# Designing a nanobody against a HicA toxin

The target is a type II toxin-antitoxin system HicA family toxin from *Campylobacter concisus*.

Target sequence: MPYEDRVDKLVKKIRKSIKNVRFDDLKKILEAIGYDCIKRNTGSHHTFRKEGHLPLVIPKANPVNPAYVRIVLEVYDNHTSL

Starting nanobody, numbered sequentially along the chain: QVQLVESGGGSVQAGGSLRLSCAASGNISNWEVLGWFRQGPGKEREGVASIIIGSGITYYTDSVKGRFTISQDNAKNTIYLQMNSLKPEDTAMYFCAGPLRYYDDDGDIRVHLYWGRGTQVTVSS

Folding the sequences together gives this model.
């Protein structure tokens, strides 16, 4: 998991401050664990898809609402135990 | 409290059809995505189909494309999985799941993932 190791530092930073997270940071994390950003419905929401998993719909905002940051962190924490 | 309740499971012979239902508590629009997962004997749980509630856009795992259809009925707060051309490998416990968005007592947005208890589908050859 060389690419996933590079985002581990980003994840650790985000856990310390979930209220100041940029959308691009979440996108990097999700892509590192196998999600594709495959759809923009209005330009304000982005859909991330990984086969066999629920799609994630995340508003593109800076900062991203912490509720969605927590979901991404939970998905990251469980990605190796799927 | 918050619930997802599956129904419609049963036993059928290969080539048959079943329709699963998942009743969601509250307003279905607060469930941003709802989906079906399954777990067969000795296998890991896998996603089968999902629907983005607002847009109606659907996604399927490759092994069910063309055979299964997910749909929603917002008036009944329910999603469905129409399963056609069933195969023995479709035998599994089927679960409904999705993230629910709500406001907590302080007015902050919270999102939590909920799972139903499942409904059994058995396809005999």
């Amino acid at each position: 998991m060389p690419y996933e190791d590079r985002v581990d530092k980003l994840v650790k930073k985000i856990r310390k401050s979930i209220k100041n997270v940029r959308f691009d940071d979440l996108k990097k994390i999700l892509e590192a664990i196998g999600y594709d950003c495959i759809k923009r419905n209005t330009g304000s929401h982005h859909t991330f898809r990984k086969e066999g998993h629920l799609p994630l719909v995340i508003p593109k905002a800076n900062p991203v609402n912490p509720a969605y940051v927590r979901i991404v962190l939970e998905v990251y924490d469980n990605h190796t135990s799927l | 409290q918050v619930q997802l309740v599956e129904s419609g499971g049963g036993s059928v012979q290969a080539g048959g059809s079943l329709r699963l239902s998942c009743a969601a508590s509250g307003n279905i629009s607060n469930w941003e995505v709802l989906g079906w997962f399954r777990q067969g004997p000795g296998k890991e749980r896998e996603g089968v189909a999902s629907i983005i509630i607002g847009s109606g856009i659907t996604y399927y795992t490759d092994s069910v494309k063309g055979r299964f259809t997910i749909s929603q009925d917002n008036a009944k707060n329910t999603i469905y999985l129409q399963m056609n051309s069933l195969k023995p490998e479709d035998t599994a416990m089927y679960f409904c799941a999705g993230p629910l968005r709500y406001y907590d007592d302080d007015g902050d947005i919270r999102v939590h993932l909920y799972w139903g208890r499942g409904t059994q589908v058995t396809v005999s050859s």

Every structure and outcome here is computed rather than measured, with each change judged by how a model rates the predicted interface.

## 1. Glu32Leu + Val33Ser + Pro99Tyr

These three replacements bring a large predicted gain. The model cannot place the starting nanobody with confidence, but it docks this mutant.

In CDR1, Leu32 rests against the target's Val57, while Ser33 meets the target's Leu54 and hydrogen bonds to the backbone of Pro55. In CDR3, Tyr99 lies against the target's Leu54, Leu56 and Ile71, spanning a loop, a strand and a helix. Trading a charged glutamate for leucine and adding an aromatic ring plausibly suits this hydrophobic surface, though the credit cannot be divided. All three carry forward in the best design so far.

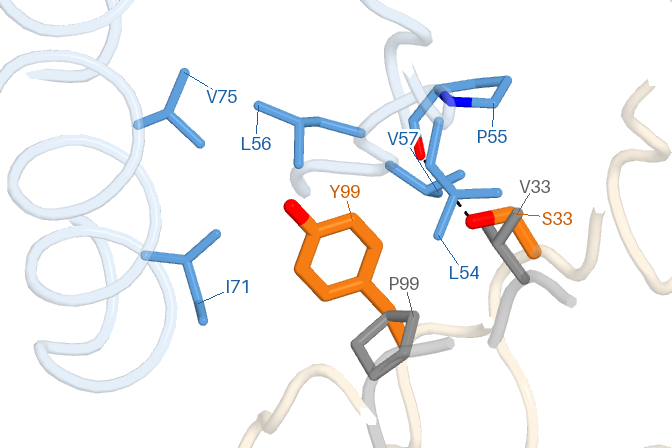
Pro99Tyr and Val33Ser near the target's Leu54, Pro55, Leu56 and Ile71, with old side chains in gray, new ones in orange and target residues in blue. Only one of the repeated predictions is pictured each time, with dashes for its possible hydrogen bonds; some don't hold up in repeat predictions, and the text doesn't count them.

## 2. Tyr59Arg + Arg110Tyr + Val111Leu

This mutant is far less likely to bind, by the model, and has no reliable docked position. In the best design so far, Tyr59 in CDR2 leans on the target's Ile38, Arg49 and Pro55. In CDR3, Arg110 sits near the target's like-charged Arg70, and Val111 fits against the helix residues Ala67, Tyr68 and Ile71.

Arginine at 59 would bring a positive charge toward Arg49, and leucine at 111 might crowd the helix. Either could outweigh any relief from removing the charge at 110.

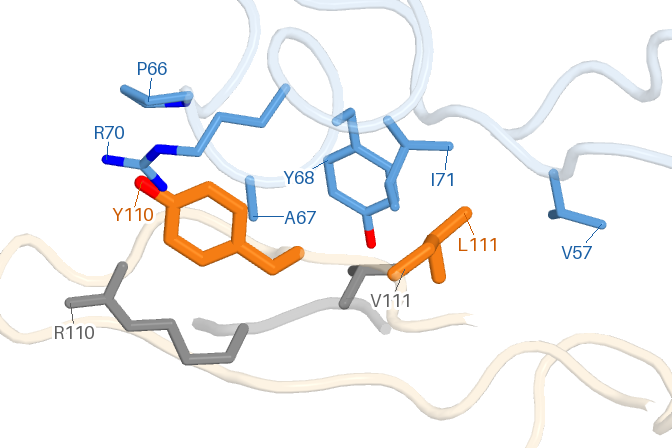
Val111Leu and Arg110Tyr, laid onto the earlier pose, beside the target's Ala67, Tyr68, Arg70 and Ile71.

## 3. Leu34Tyr + Tyr59Asp + Arg110Glu

Predicted binding is essentially unchanged, so the best design so far stays. Tyr34 in CDR1 only grazes the target's Leu54, as leucine did. Asp59 gives up the tyrosine's broad contact and just reaches the target's Arg49, while Glu110 brushes Ala67 and Arg70. Elsewhere, the nanobody's Ser33 gains contact with Pro55 and its Ile52 loses Val57.

Both new acids lie near target arginines, so better charge pairing may offset the lost packing. The result suggests that a ring at 59 is not indispensable.

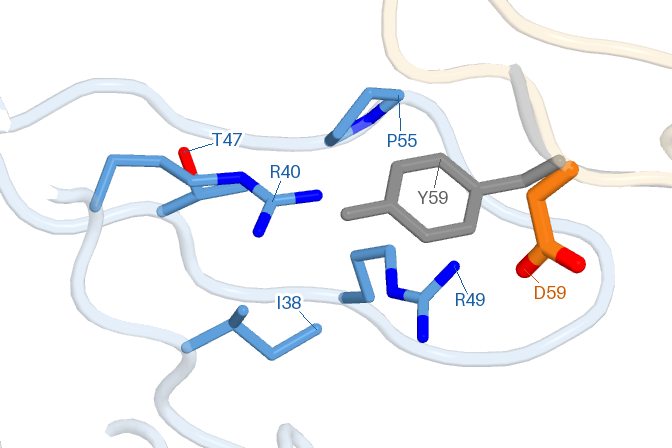
Tyr59Asp beside the target's Ile38, Arg49 and Pro55.

## 4. Ser50Gly + Ile109Val + Arg110Met

The result is a predicted loss. Ser50 in CDR2 sits against the target's Pro55, which glycine hardly reaches. Ile109 in CDR3 rests on the target's Asn65, whereas the shorter valine only skims Asn65 and Ala67. Met110 removes the like-charge pairing with Arg70 but offers just a light touch on Ala67. The nanobody's framework residue Phe37 also loses contact with the target's His53.

The likely cost is thinner packing in several places, which neutralizing position 110 does not repay.

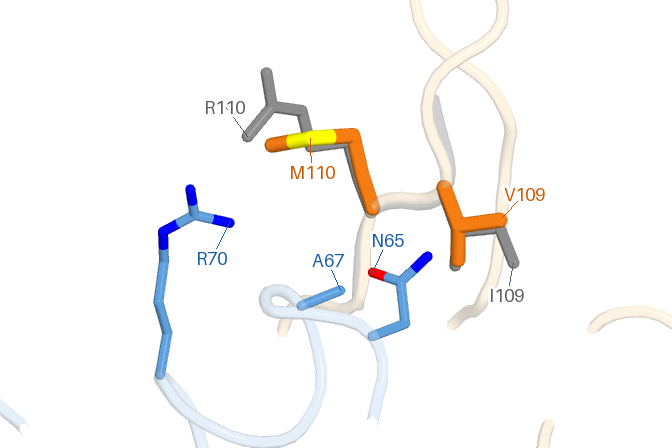
Ile109Val and Arg110Met near the target's Asn65, Ala67 and Arg70.

## 5. Ile57Val + Tyr59Arg + Ile109Val

Together, these are predicted to diminish binding sharply, and the model no longer settles on a complex. Ile57 in CDR2 touches the target's Arg40 and Ile109 touches its Asn65, and valine shortens each by one carbon.

The more drastic replacement is Tyr59Arg, shared with mutant 2. Repulsion from the target's Arg49 would fit both losses and the tolerance of aspartate in mutant 3, but arginine is never tested alone.

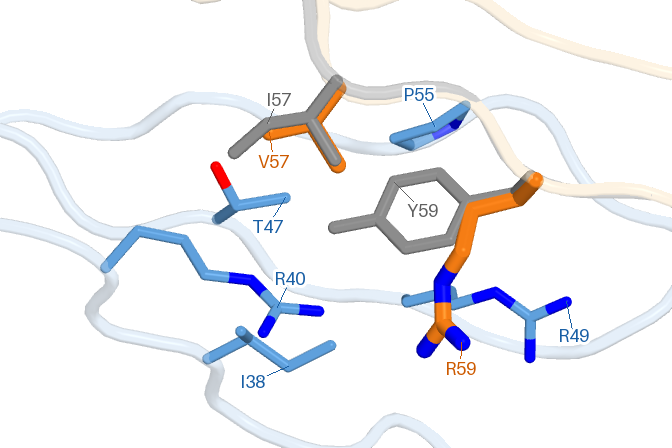
Tyr59Arg and Ile57Val, laid onto the earlier pose, near the target's Ile38, Arg40, Arg49 and Pro55.

## 6. Ser33Lys + Leu34Val + Gly35Ser

Rewriting this stretch of CDR1 gives a large predicted loss, with no dependable arrangement of the two chains. Leu34 and Gly35 make only glancing contact with the target's Leu54, but Ser33 both presses against it and bonds to the Pro55 backbone.

A long, charged lysine is probably a poor substitute where a small side chain sits so close to the target's main chain. The two neighboring replacements could also disturb the loop's shape.

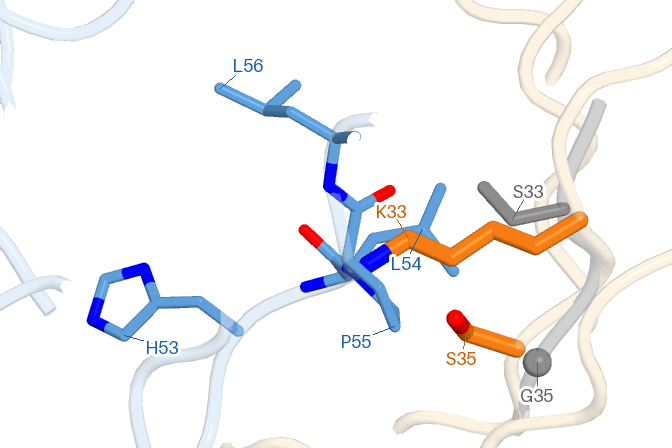
Ser33Lys and Gly35Ser, laid onto the earlier pose, next to the target's Leu54 and Pro55.

## 7. Gly98Leu + Tyr99Leu + Ile109Lys

By the model, this CDR3 mutant is much less likely to bind, and its placement becomes uncertain. Leucine at 99 remains hydrophobic but lacks the broad ring that covers the target's Leu54, Leu56 and Ile71. Gly98 lies at the edge of Leu54 and may have no room for a side chain, while Lys109 puts a charge where isoleucine meets the target's Asn65. Any of these could be responsible.

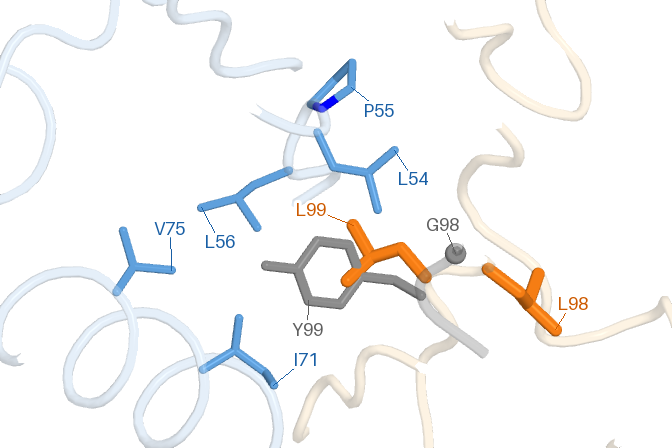
Tyr99Leu and Gly98Leu, laid onto the earlier pose, by the target's Leu54, Leu56 and Ile71.

## 8. Ser33Gly + Arg110Asn

Predicted binding falls steeply, and the model cannot dock the pair convincingly. Asparagine at 110 would remove the positive charge near the target's Arg70, which seems harmless on electrostatic grounds, although its effect is not isolated.

Glycine at 33 removes the side chain from a site that contacts the target's Leu54 and Pro55 backbone, and it may make CDR1 more flexible. Small size alone may therefore not be enough here.

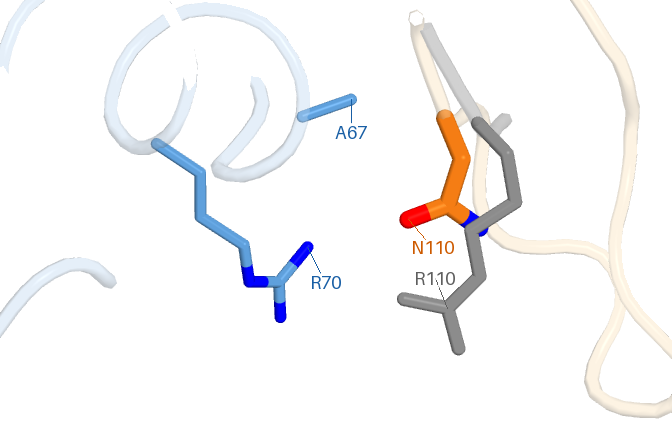
Arg110Asn, laid onto the earlier pose, near the target's Ala67 and Arg70.

## 9. Ser33Phe + Tyr59Asp + Ile109Thr

A large predicted loss follows, leaving no trustworthy complex to inspect. Phenylalanine puts a bulky ring where Ser33 bonds to the target's Pro55 backbone, and threonine offers the target's Asn65 less surface than Ile109 does.

Asp59 was tolerated in mutant 3, which points toward the other two replacements. There, however, it came with Glu110, so it may not be free of cost here.

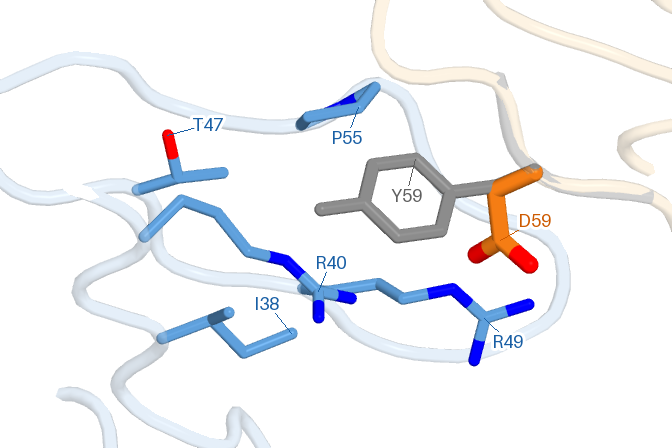
Tyr59Asp, laid onto the earlier pose, with the target's Ile38, Arg49 and Pro55.

## 10. Ile52Asn + Arg101Leu + Arg110Gly

This combination is predicted to diminish binding greatly, and no clear docking emerges. Ile52 in CDR2 lies against the target's Pro55 and Val57, nonpolar surfaces that offer little to an asparagine amide. Arg101 in CDR3 only brushes the target's Tyr68, so its contacts give little reason for a loss.

Glycine at 110 removes the charge near the target's Arg70 but may loosen CDR3 between two contacting residues, Ile109 and Val111.

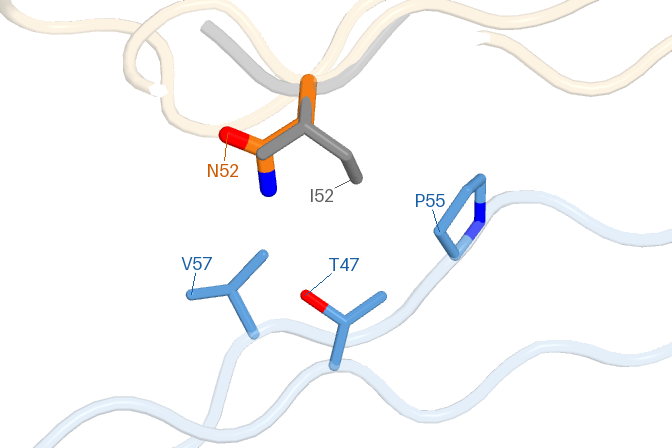
Ile52Asn, laid onto the earlier pose, beside the target's Pro55 and Val57.

## 11. Ser50His + Tyr99Ala

The model finds this mutant far less likely to bind and cannot position it reliably. Alanine strips away the ring that covers the target's Leu54, Leu56 and Ile71, probably leaving a gap in the interface. Histidine adds bulk where the small Ser50 already reaches the target's Pro55. A cavity, crowding or both could explain the result.

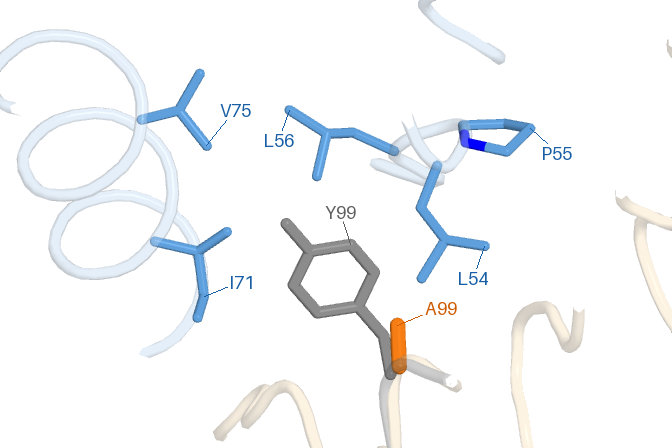
Tyr99Ala, laid onto the earlier pose, facing the target's Leu54, Leu56 and Ile71.

## 12. Tyr99Arg + Val111Ile

These two replacements produce a predicted loss, though the complex still docks. Arg99 keeps contact with the target's Leu54 and Ile71 but misses Leu56. Ile111 meets Ala67, Tyr68 and Ile71, just as valine does. Elsewhere, the nanobody's Leu32 loses Val57 and its Tyr59 picks up Thr47.

Arginine's long chain seems to stand in for part of the ring, at the price of bringing charge to a hydrophobic patch. That makes it the likelier cause.

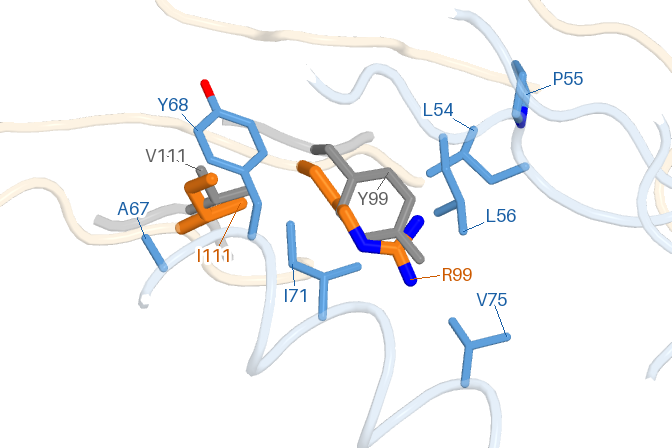
Tyr99Arg and Val111Ile among the target's Leu54, Leu56, Ala67, Tyr68 and Ile71.

## 13. Ser33Ile + Tyr59Ile

The predicted loss is large, and the docking becomes unreliable. Isoleucine at 33 has no hydroxyl and adds branched bulk beside the target's Leu54 and Pro55. At 59, it offers neither tyrosine's reach across Ile38, Arg49 and Pro55 nor aspartate's complementary charge.

Lysine, glycine, phenylalanine and isoleucine at 33 have now each accompanied a large predicted loss. This argues for serine, even though other positions changed every time.

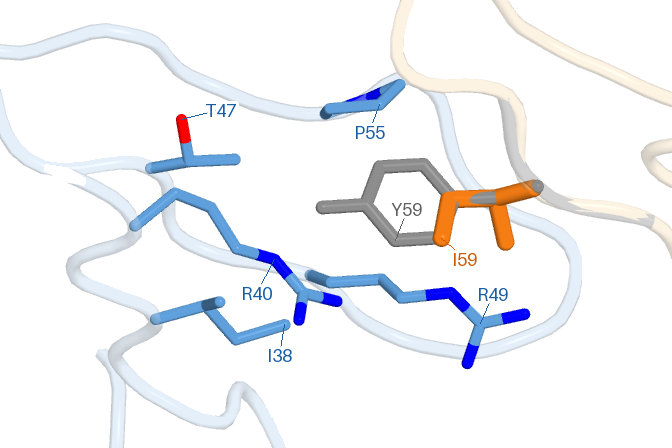
Tyr59Ile, laid onto the earlier pose, close to the target's Ile38, Arg49 and Pro55.

## 14. Ile57Thr + Ile109Leu

This pair is predicted to boost binding. Where Ile109 rests only on the target's Asn65, leucine also reaches Ala67 and Tyr68 in the adjoining helix. Thr57 gives up isoleucine's contact with the target's Arg40 and finds no lasting partner, so that contact appears dispensable.

Leucine has the same size as isoleucine but branches farther from the backbone, which may suit this surface better. That is the most visible explanation, though threonine could contribute too. Both replacements join the best design so far.

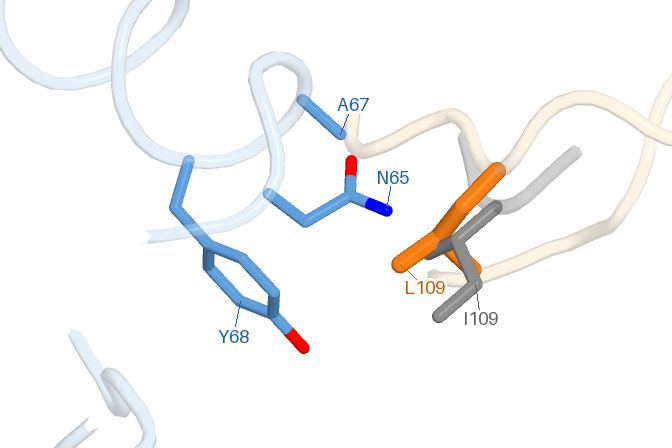
Ile109Leu against the target's Asn65, Ala67 and Tyr68.

## 15. Leu34Met + Ile52Val + Gly54Ala

The outcome is a predicted gain. Met34 grazes the target's Leu54 as leucine did, Val52 keeps Pro55 but loses Val57, and the nanobody's Ala54 in CDR2, like the glycine before it, makes no persistent contact. Ser33 now rests on the target's Pro55, while a backbone hydrogen bond between the nanobody's Gly47 and the target's Gly52 disappears.

These contacts do not readily explain the improvement, which may reflect subtle changes in loop shape. All three replacements carry forward.

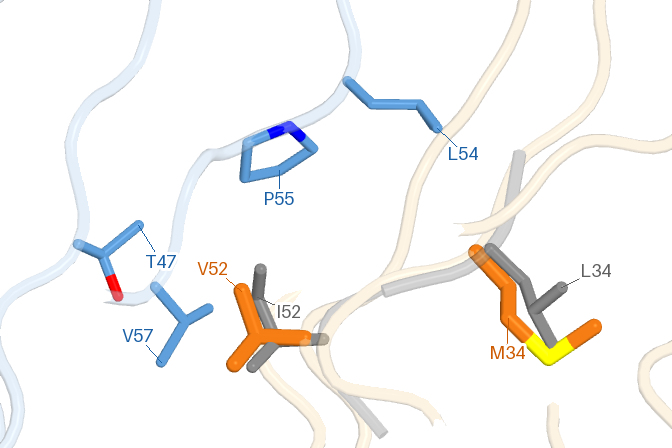
Ile52Val and Leu34Met near the target's Leu54, Pro55 and Val57.

## 16. Tyr59Glu + Tyr99Ile + Val111Trp

This mutant is much less likely to bind, by the model, and lacks a well-defined position on the target. In the best design so far, Tyr59 lies against the target's Arg49 and Pro55, Tyr99 covers Leu54, Leu56 and Ile71, and Val111 meets Tyr68 and Ile71.

Glutamate could pair with Arg49, but isoleucine probably underfills the site at 99, and tryptophan may be too large to sit against the helix. None of the three is kept.

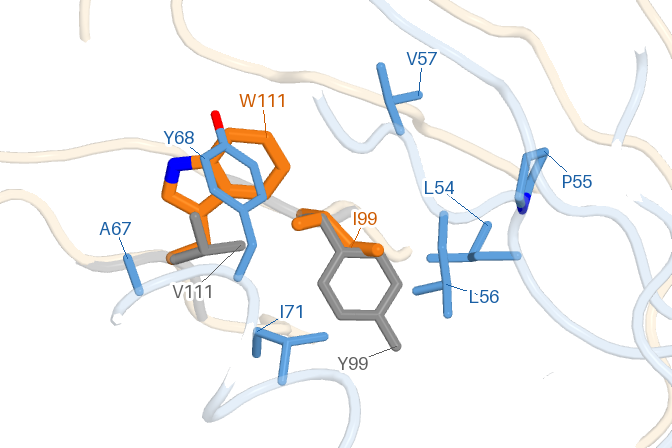
Val111Trp and Tyr99Ile, laid onto the earlier pose, by the target's Leu54, Leu56, Tyr68 and Ile71.

## What this target wants from a binder

The best design overall is mutant 15, which combines Glu32Leu + Val33Ser + Leu34Met + Ile52Val + Gly54Ala + Ile57Thr + Pro99Tyr + Ile109Leu. It has a confidently modelled interface and a large predicted gain over the start.

Final sequence: QVQLVESGGGSVQAGGSLRLSCAASGNISNWLSMGWFRQGPGKEREGVASIVIASGTTYYTDSVKGRFTISQDNAKNTIYLQMNSLKPEDTAMYFCAGYLRYYDDDGDLRVHLYWGRGTQVTVSS

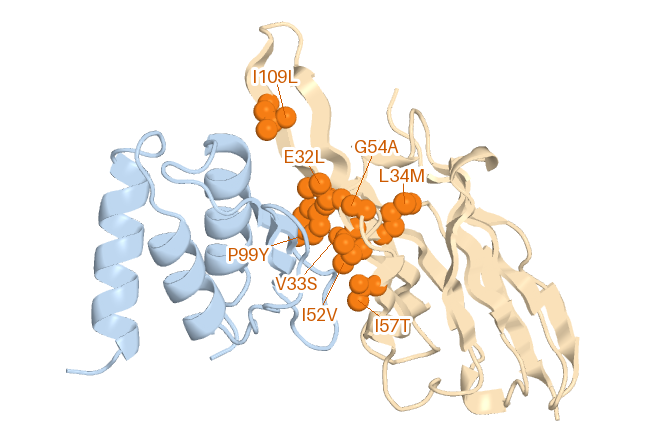
The final complex, with the target in pale blue, the nanobody in pale orange and side chains that differ from the start as orange spheres.

The predictions favor covering the target's hydrophobic stretch from Leu54 to Val57 and the nearby helix. On the nanobody, that means tyrosine at 99 across Leu54, Leu56 and Ile71, leucine at 32 against Val57, and serine at 33 bonding to the Pro55 backbone. Compact Ser50 and Val52 also meet Pro55, and Tyr59 spans Pro55 and Arg49.

Along the target's helix, the model favors leucine at nanobody position 109, reaching Asn65, Ala67 and Tyr68, and a modest hydrophobic residue such as valine at 111, against Tyr68 and Ile71. The framework helps too, with Phe37 against the target's His53 and Leu54, and Thr61 hydrogen bonding to its Glu51.

Because replacements always came in groups, the cautions are inferences. The predictions disfavor replacing Ser33 or Tyr99, putting arginine at 59, making 52 polar, shrinking or charging 109, and adding much bulk at 50 or 111. The nanobody's Arg110 remains near the target's Arg70, yet no mutant that replaces it improves predicted binding. Close packing appears to matter more here than removing that like-charge pair.